# Fitting a minibinder to the FAD assembly factor SdhE

The binder covers a surface of Rhodospirillales SdhE with two characters. One side is a helix that mixes greasy side chains with basic ones; the other is an acidic stretch surrounding a leucine.

Target sequence: MAESLDIRRKRLKLLSHQRGMLETSLLLRAFAERFLPDLNADGLDRYEAVVDALDNDLMDWIVGKTPPPAHIDPGIIEIIKNIRNET

Starting binder, 90 residues: DIEEKIKELLRIIIEYKKKYYHLRKNPRLRKYYRRLLQIFNHYYIAMAPYIYLYRKYGAEEIFEWAKKDLRKFRRQVRETLERIRRELRR

This is the structural model for those sequences.
């Protein structure tokens, strides 16, 4: 169980860095650096849904063009918006 | 060999890209073709690192993640193709 969560964190960390868009890569990398180590299984499920999103959809949510759909945790989107505003 | 199985799944994404490349020429389909390119790129980028992770950690669940990602990939392609079919019927 603990090894499974560790491997899940390693996967999500890599996928946060490996985006086709520079801005989503920088934002998800920053989120992962700050929060990913402390997410429990439910938190990892919620973050995985965000990581699974296509870059253009993710950016539309972050800039406020469209609201995130029901399966996307709006709390994670708000944290990412705050990260974006810090620089 | 799990590494070779993951490489086979990546080749499936490449075959999809080849199969639908002709759609780029139809201006009525431009937004749908752009969506297909986003899907192809996203899943190739997501799955290619699994070879590195498998080599480094040997965890069997990495192949299960790759299969799950391919199912998500196929679903999203299917959904986009259905939109294309509706557009062409208009």
């Amino acid at each position: 169980m603990a090894e499974s969560l560790d491997i899940r964190r390693k996967r999500l960390k890599l996928l946060s860095h490996q985006r086709g868009m520079l801005e989503t890569s920088l934002l998800l990398r920053a989120f992962a650096e700050r929060f990913l180590p402390d997410l429990n299984a439910d938190g990892l499920d919620r973050y995985e849904a965000v990581v699974d999103a296509l870059d253009n959809d993710l950016m539309d949510w972050i800039v406020g063009k469209t609201p995130p759909p029901a399966h996307i945790d709006p709390g994670i989107i708000e944290i990412i918006k705050n990260i974006r505003n810090e620089t | 060999d799990i590494e070779e199985k993951i490489k086979e799944l990546l080749r499936i994404i490449i075959e999809y890209k080849k199969k639908y490349y002709h759609l780029r020429k139809n201006p009525r389909l431009r937004k749908y073709y752009r969506r297909l390119l986003q899907i192809f790129n996203h899943y190739y980028i997501a799955m290619a690192p699994y070879i590195y992770l498998y080599r480094k950690y040997g965890a069997e669940e990495i192949f299960e993640w790759a299969k799950k990602d391919l199912r998500k990939f196929r679903r999203q392609v299917r959904e986009t193709l259905e939109r294309i079919r509706r557009e062409l019927r208009r």

No binder here has been made or tested, so every structure and outcome is a computed prediction. Each variant is built on the current lead, initially the starting binder, and compared with it. Swaps always name binder residues.

## 1. What do H42->R and W65->F do?

H42 hydrogen-bonds to the backbone of target D52 and rests against D52 and L54. W65 covers target I7, R8 and R11.

Prediction: The modelled interaction gets much weaker. R42 forms a salt bridge with D52 but sits near target R19, where repulsion may offset it. F65 trades R8 for target E3. Either swap could be responsible.

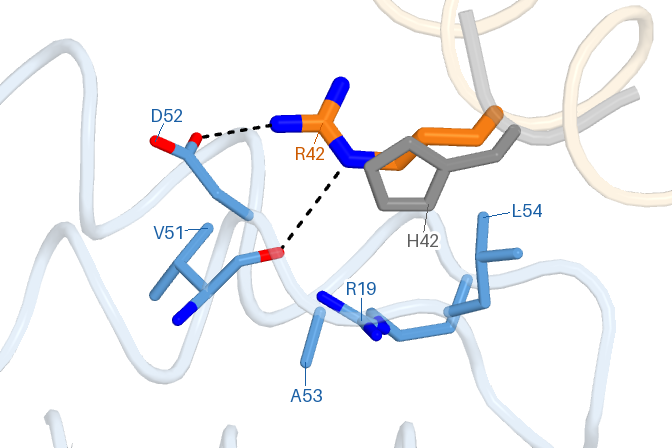
H42->R beside target R19, V51, D52 and L54, with the old side chain gray, the new one orange and target residues blue. In every panel, a dashed line is a polar contact in that particular model; the text goes by what most predictions agree on, which may be fewer bonds.

## 2. How does H42->Q fare?

This replaces the histidine lying against target D52 and L54 with a flexible amide.

Prediction: The modelled interaction is far weaker. No reliable binding arrangement emerges, so contacts cannot explain why.

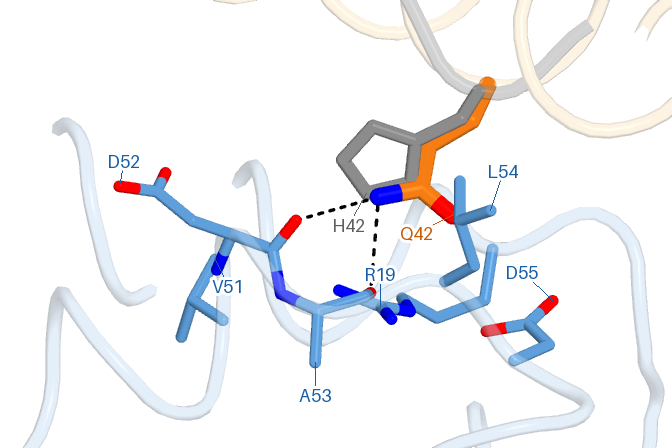
H42->Q with target D52, L54 and their neighbors.

## 3. What follows from P49->F and Y57->E?

P49 grazes target L14 and Q18, while Y57 lies against target I7 and K10.

Prediction: The pair greatly weakens the modelled interaction. The binder's placement becomes uncertain, leaving each swap's role unclear.

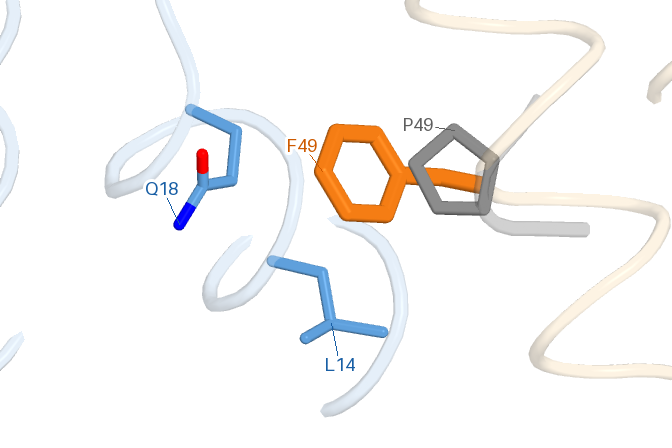
P49->F near target L14 and Q18.

## 4. What about R35->H with Q38->R?

R35 touches target L54 and forms a salt bridge with target D57. Q38 leans on target N56.

Prediction: A much weaker modelled interaction results. R38 still meets N56, but H35 only brushes L54, and binder Y57 loses target I7. The missing bridge to D57 plausibly contributes.

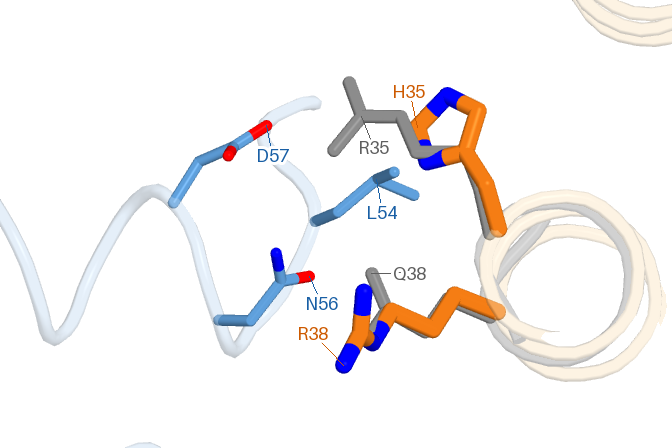
R35->H and Q38->R facing target L54, N56 and D57.

## 5. What does W65->Y change?

The tryptophan's double ring spans target I7, R8 and R11.

Prediction: The modelled interaction gets stronger, and this variant becomes the current lead. Y65 contacts only R11, while binder A59 now reaches I7. The smaller ring may let the neighboring loop settle closer while still offering arginine an aromatic face.

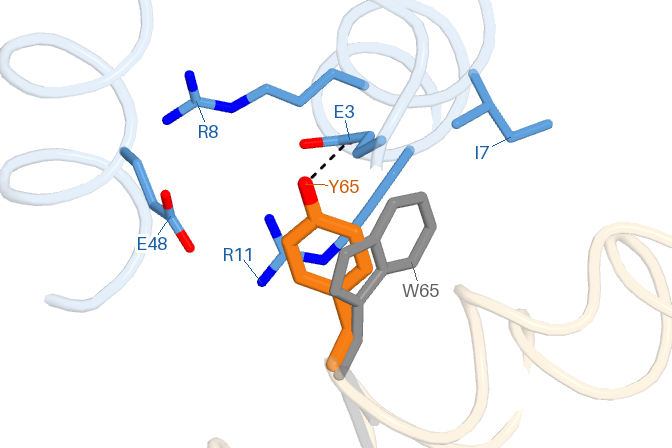
W65->Y among target I7, R8 and R11.

## 6. What comes of I39->V and K72->L?

I39 skims target L54. K72 makes salt bridges with target E48 and D52.

Prediction: The modelled interaction is about the same, so the current lead stays. V39 sits against L54 and L72 against D52. Binder K68 takes over both salt bridges, which probably compensates for the missing lysine.

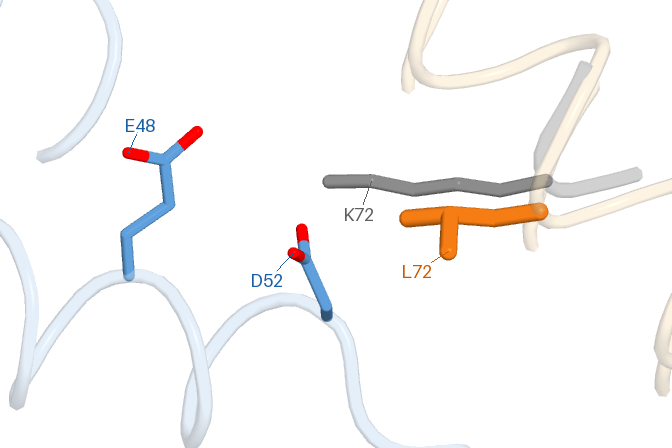
K72->L next to target E48 and D52.

## 7. Does R83->A make a difference?

R83, on the binder's third helix, has no lasting contact with the target.

Prediction: Little changes in the modelled interaction, and the swap is not kept. A83 also stays clear of the target, as expected outside the interface.

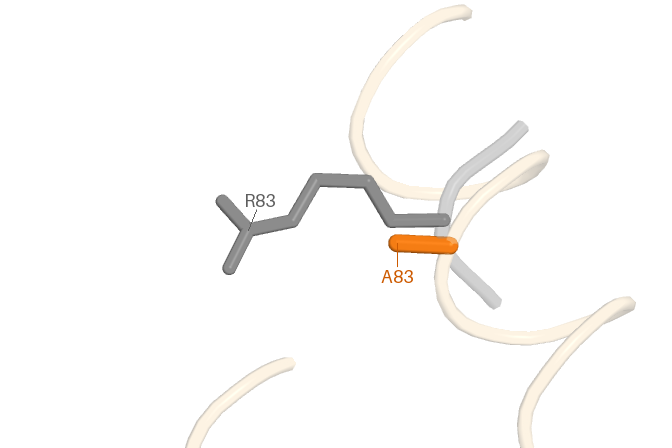
R83->A, with no target residue close enough to draw.

## 8. What happens with I39->M and Y57->W?

I39 lies at the edge of target L54, and Y57 covers target I7 and K10.

Prediction: The modelled interaction weakens sharply. M39 meets L54, but W57 keeps only K10. Binder A59 loses I7 and binder L53 loses target R11. The larger ring may disturb this patch, though methionine could share the blame.

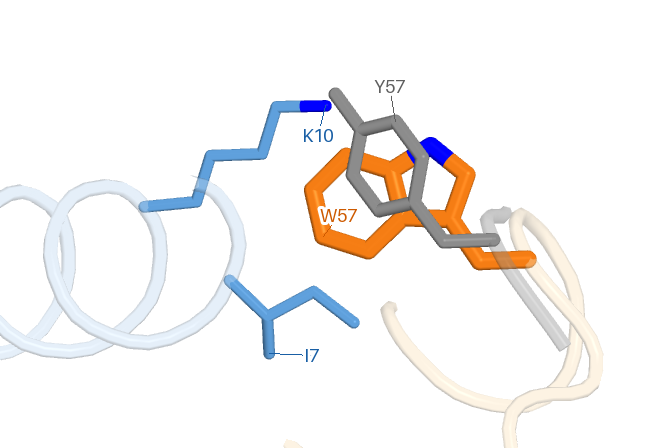
Y57->W beside target I7 and K10.

## 9. How does K68->P play out?

K68, in the third helix, makes only glancing contact with target E48.

Prediction: This variant's modelled interaction is far weaker. P68 has no stable target contact, binder H42 lets go of target D52, and binder I45 leaves target Q18. Proline lacks the backbone hydrogen-bond donor a helix needs, so it probably distorts the scaffold.

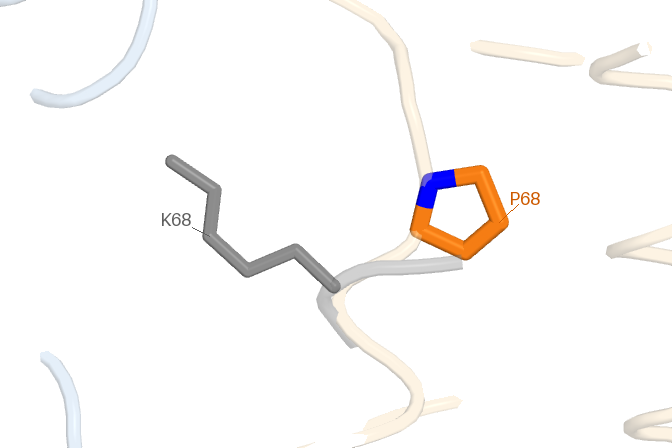
K68->P, with the old binder overlaid on the new pose and no target residue close enough to draw.

## 10. What do E61->K and Y65->W bring?

In the current lead, E61 touches target I7 and Y65 rests on target R11.

Prediction: Together they make the modelled interaction much weaker. W65 regains I7 and target R8, but K61 and binder A59 both lose I7. Variant 5 suggests tryptophan explains some of the loss; lysine may also be unwelcome beside this basic helix.

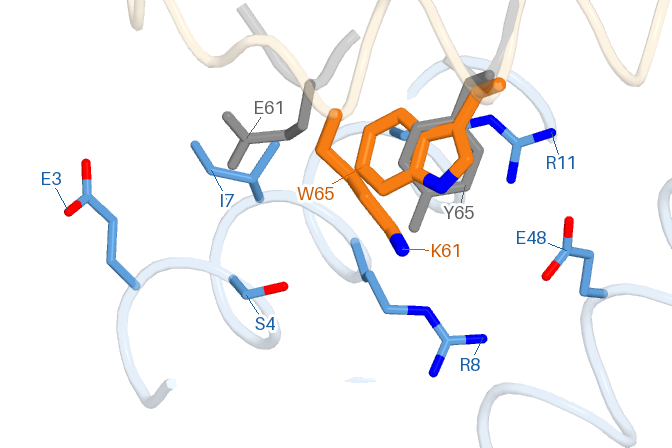
E61->K and Y65->W near target S4, I7, R8 and R11.

## 11. Where do Y43->H and Y52->R lead?

Binder Y43 just reaches target D52, and binder Y52 just reaches target L14.

Prediction: The modelled interaction becomes far weaker. H43 has no persistent contact, and R52 only grazes L14 and target Q18. Hydrogen bonds from binder H42 to D52 and from binder Y50 to target R11 disappear. One or both tyrosines may help position their neighbors.

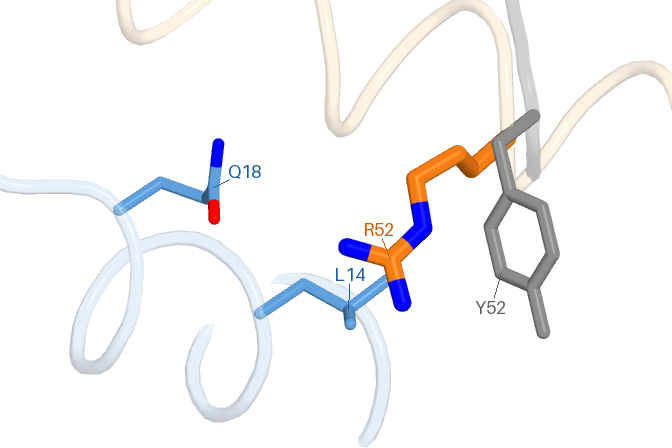
Y52->R near target L14 and Q18.

## 12. What is the effect of R35->Y and I45->N?

R35 pairs with target D57 and touches target L54. I45 sits against target Q18.

Prediction: The modelled interaction gets weaker. Y35 keeps L54 and N45 keeps Q18, but the salt bridge is gone. As in variant 4, that is a plausible cause, though a second swap again prevents certainty.

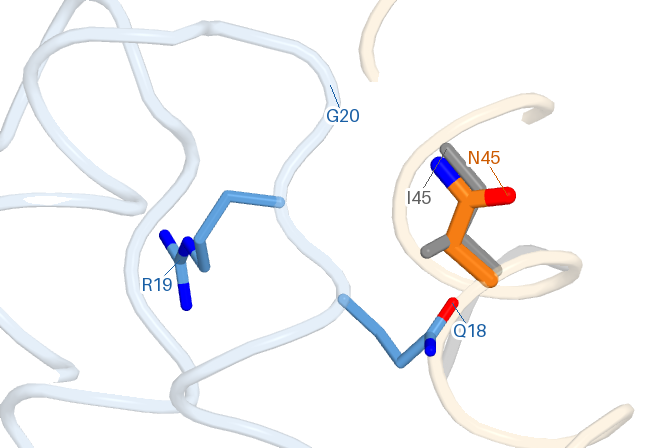
I45->N beside target Q18, R19 and G20.

## 13. What does H42->Q do alongside Y65?

H42 still lies on target D52 and L54 and hydrogen-bonds to the D52 backbone.

Prediction: Again the modelled interaction is much weaker. Q42 touches L54 and bonds to the backbones of D52 and target A53, yet no longer nestles against D52. Arginine lost that fit too, suggesting the ring's shape matters beyond hydrogen bonding.

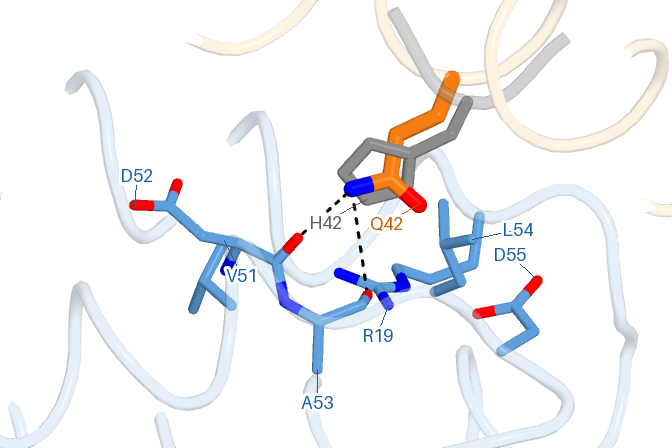
H42->Q among target D52, A53 and L54.

## 14. How does Y57->F compare?

Y57 lies across target I7 and K10, and the swap removes only its hydroxyl.

Prediction: The modelled interaction weakens. F57 retains both partners, so the contacts offer no explanation. The hydroxyl may suit this partly charged surface.

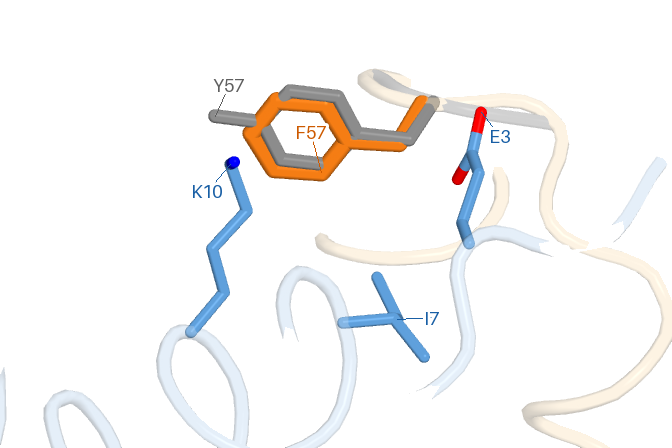
Y57->F with target E3, I7 and K10.

## 15. What results from E61->L?

E61 places an acidic side chain against target I7.

Prediction: The modelled interaction turns out far weaker, although L61 still touches I7. Both replacements tried here remove a negative charge, which may complement the target's basic helix even without a direct salt bridge.

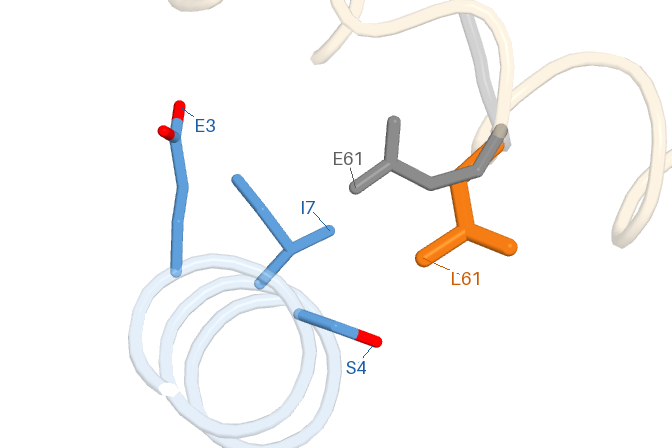
E61->L near target E3, S4 and I7.

## 16. What do P49->I and A59->S do together?

In the current lead, P49 contacts target L14 and Q18, and the loop residue A59 contacts target I7.

Prediction: The modelled interaction gets stronger, making this the current lead. I49 keeps both partners and adds target L15. S59 stays on I7, joined by binder I62. Isoleucine may fill the leucine patch better and steady the helix, but neither swap was tried alone.

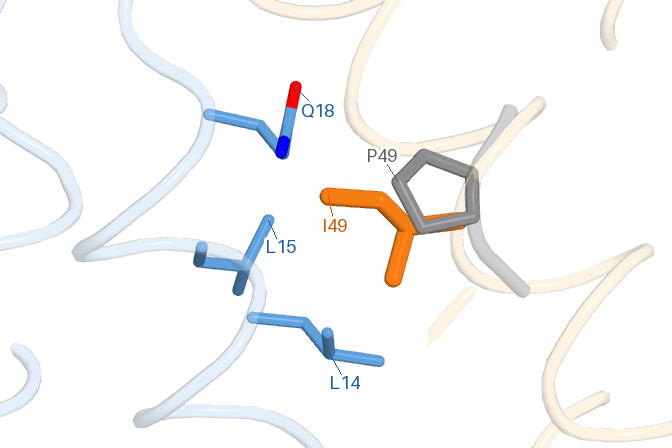
P49->I against target L14, L15 and Q18.

## 17. Does Y44->M matter?

Y44 is on the binder's second helix, without consistent target contact.

Prediction: The modelled interaction is essentially unchanged, and the current lead stands. M44 also makes no lasting contact, which probably explains the tolerance.

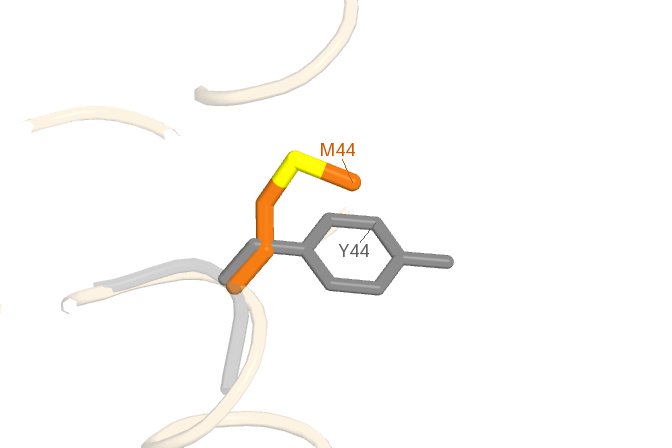
Y44->M, with no target residue near enough to draw.

## Which design comes out best?

Variant 16 does, carrying W65->Y, P49->I and A59->S. Its modelled interaction is much stronger than the starting binder's, and its interface is predicted with confidence.

Final binder: DIEEKIKELLRIIIEYKKKYYHLRKNPRLRKYYRRLLQIFNHYYIAMAIYIYLYRKYGSEEIFEYAKKDLRKFRRQVRETLERIRRELRR

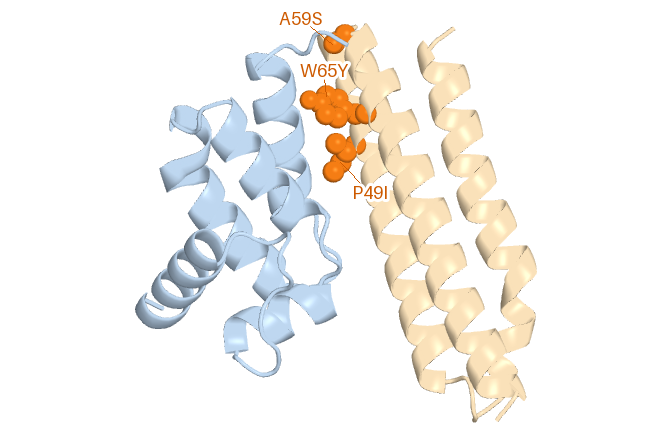
The final complex, with the target pale blue, the binder pale orange and side chains that differ from the start as orange spheres.

## What does this target want from a binder?

Along the target's basic helix, the predictions favor nonpolar and aromatic cover with some polar character. Binder I49, Y52 and L53 gather around target L14, while Y57, S59, E61 and I62 surround target I7. Target R11 receives two tyrosines, Y50 and Y65, and a salt bridge from D69. Tyrosine is preferred to tryptophan at 65 and to phenylalanine at 57, and glutamate to leucine at 61.

On the acidic side, they favor histidine at 42 against target D52 and L54, probably arginine at 35 for target D57, and a lysine within reach of target E48 and D52.

The predictions argue against proline at 68, glutamine at 42, and assuming that a bigger side chain or an extra hydrogen bond will help. Positions 44 and 83, which lack steady target contact, tolerate the swaps tried.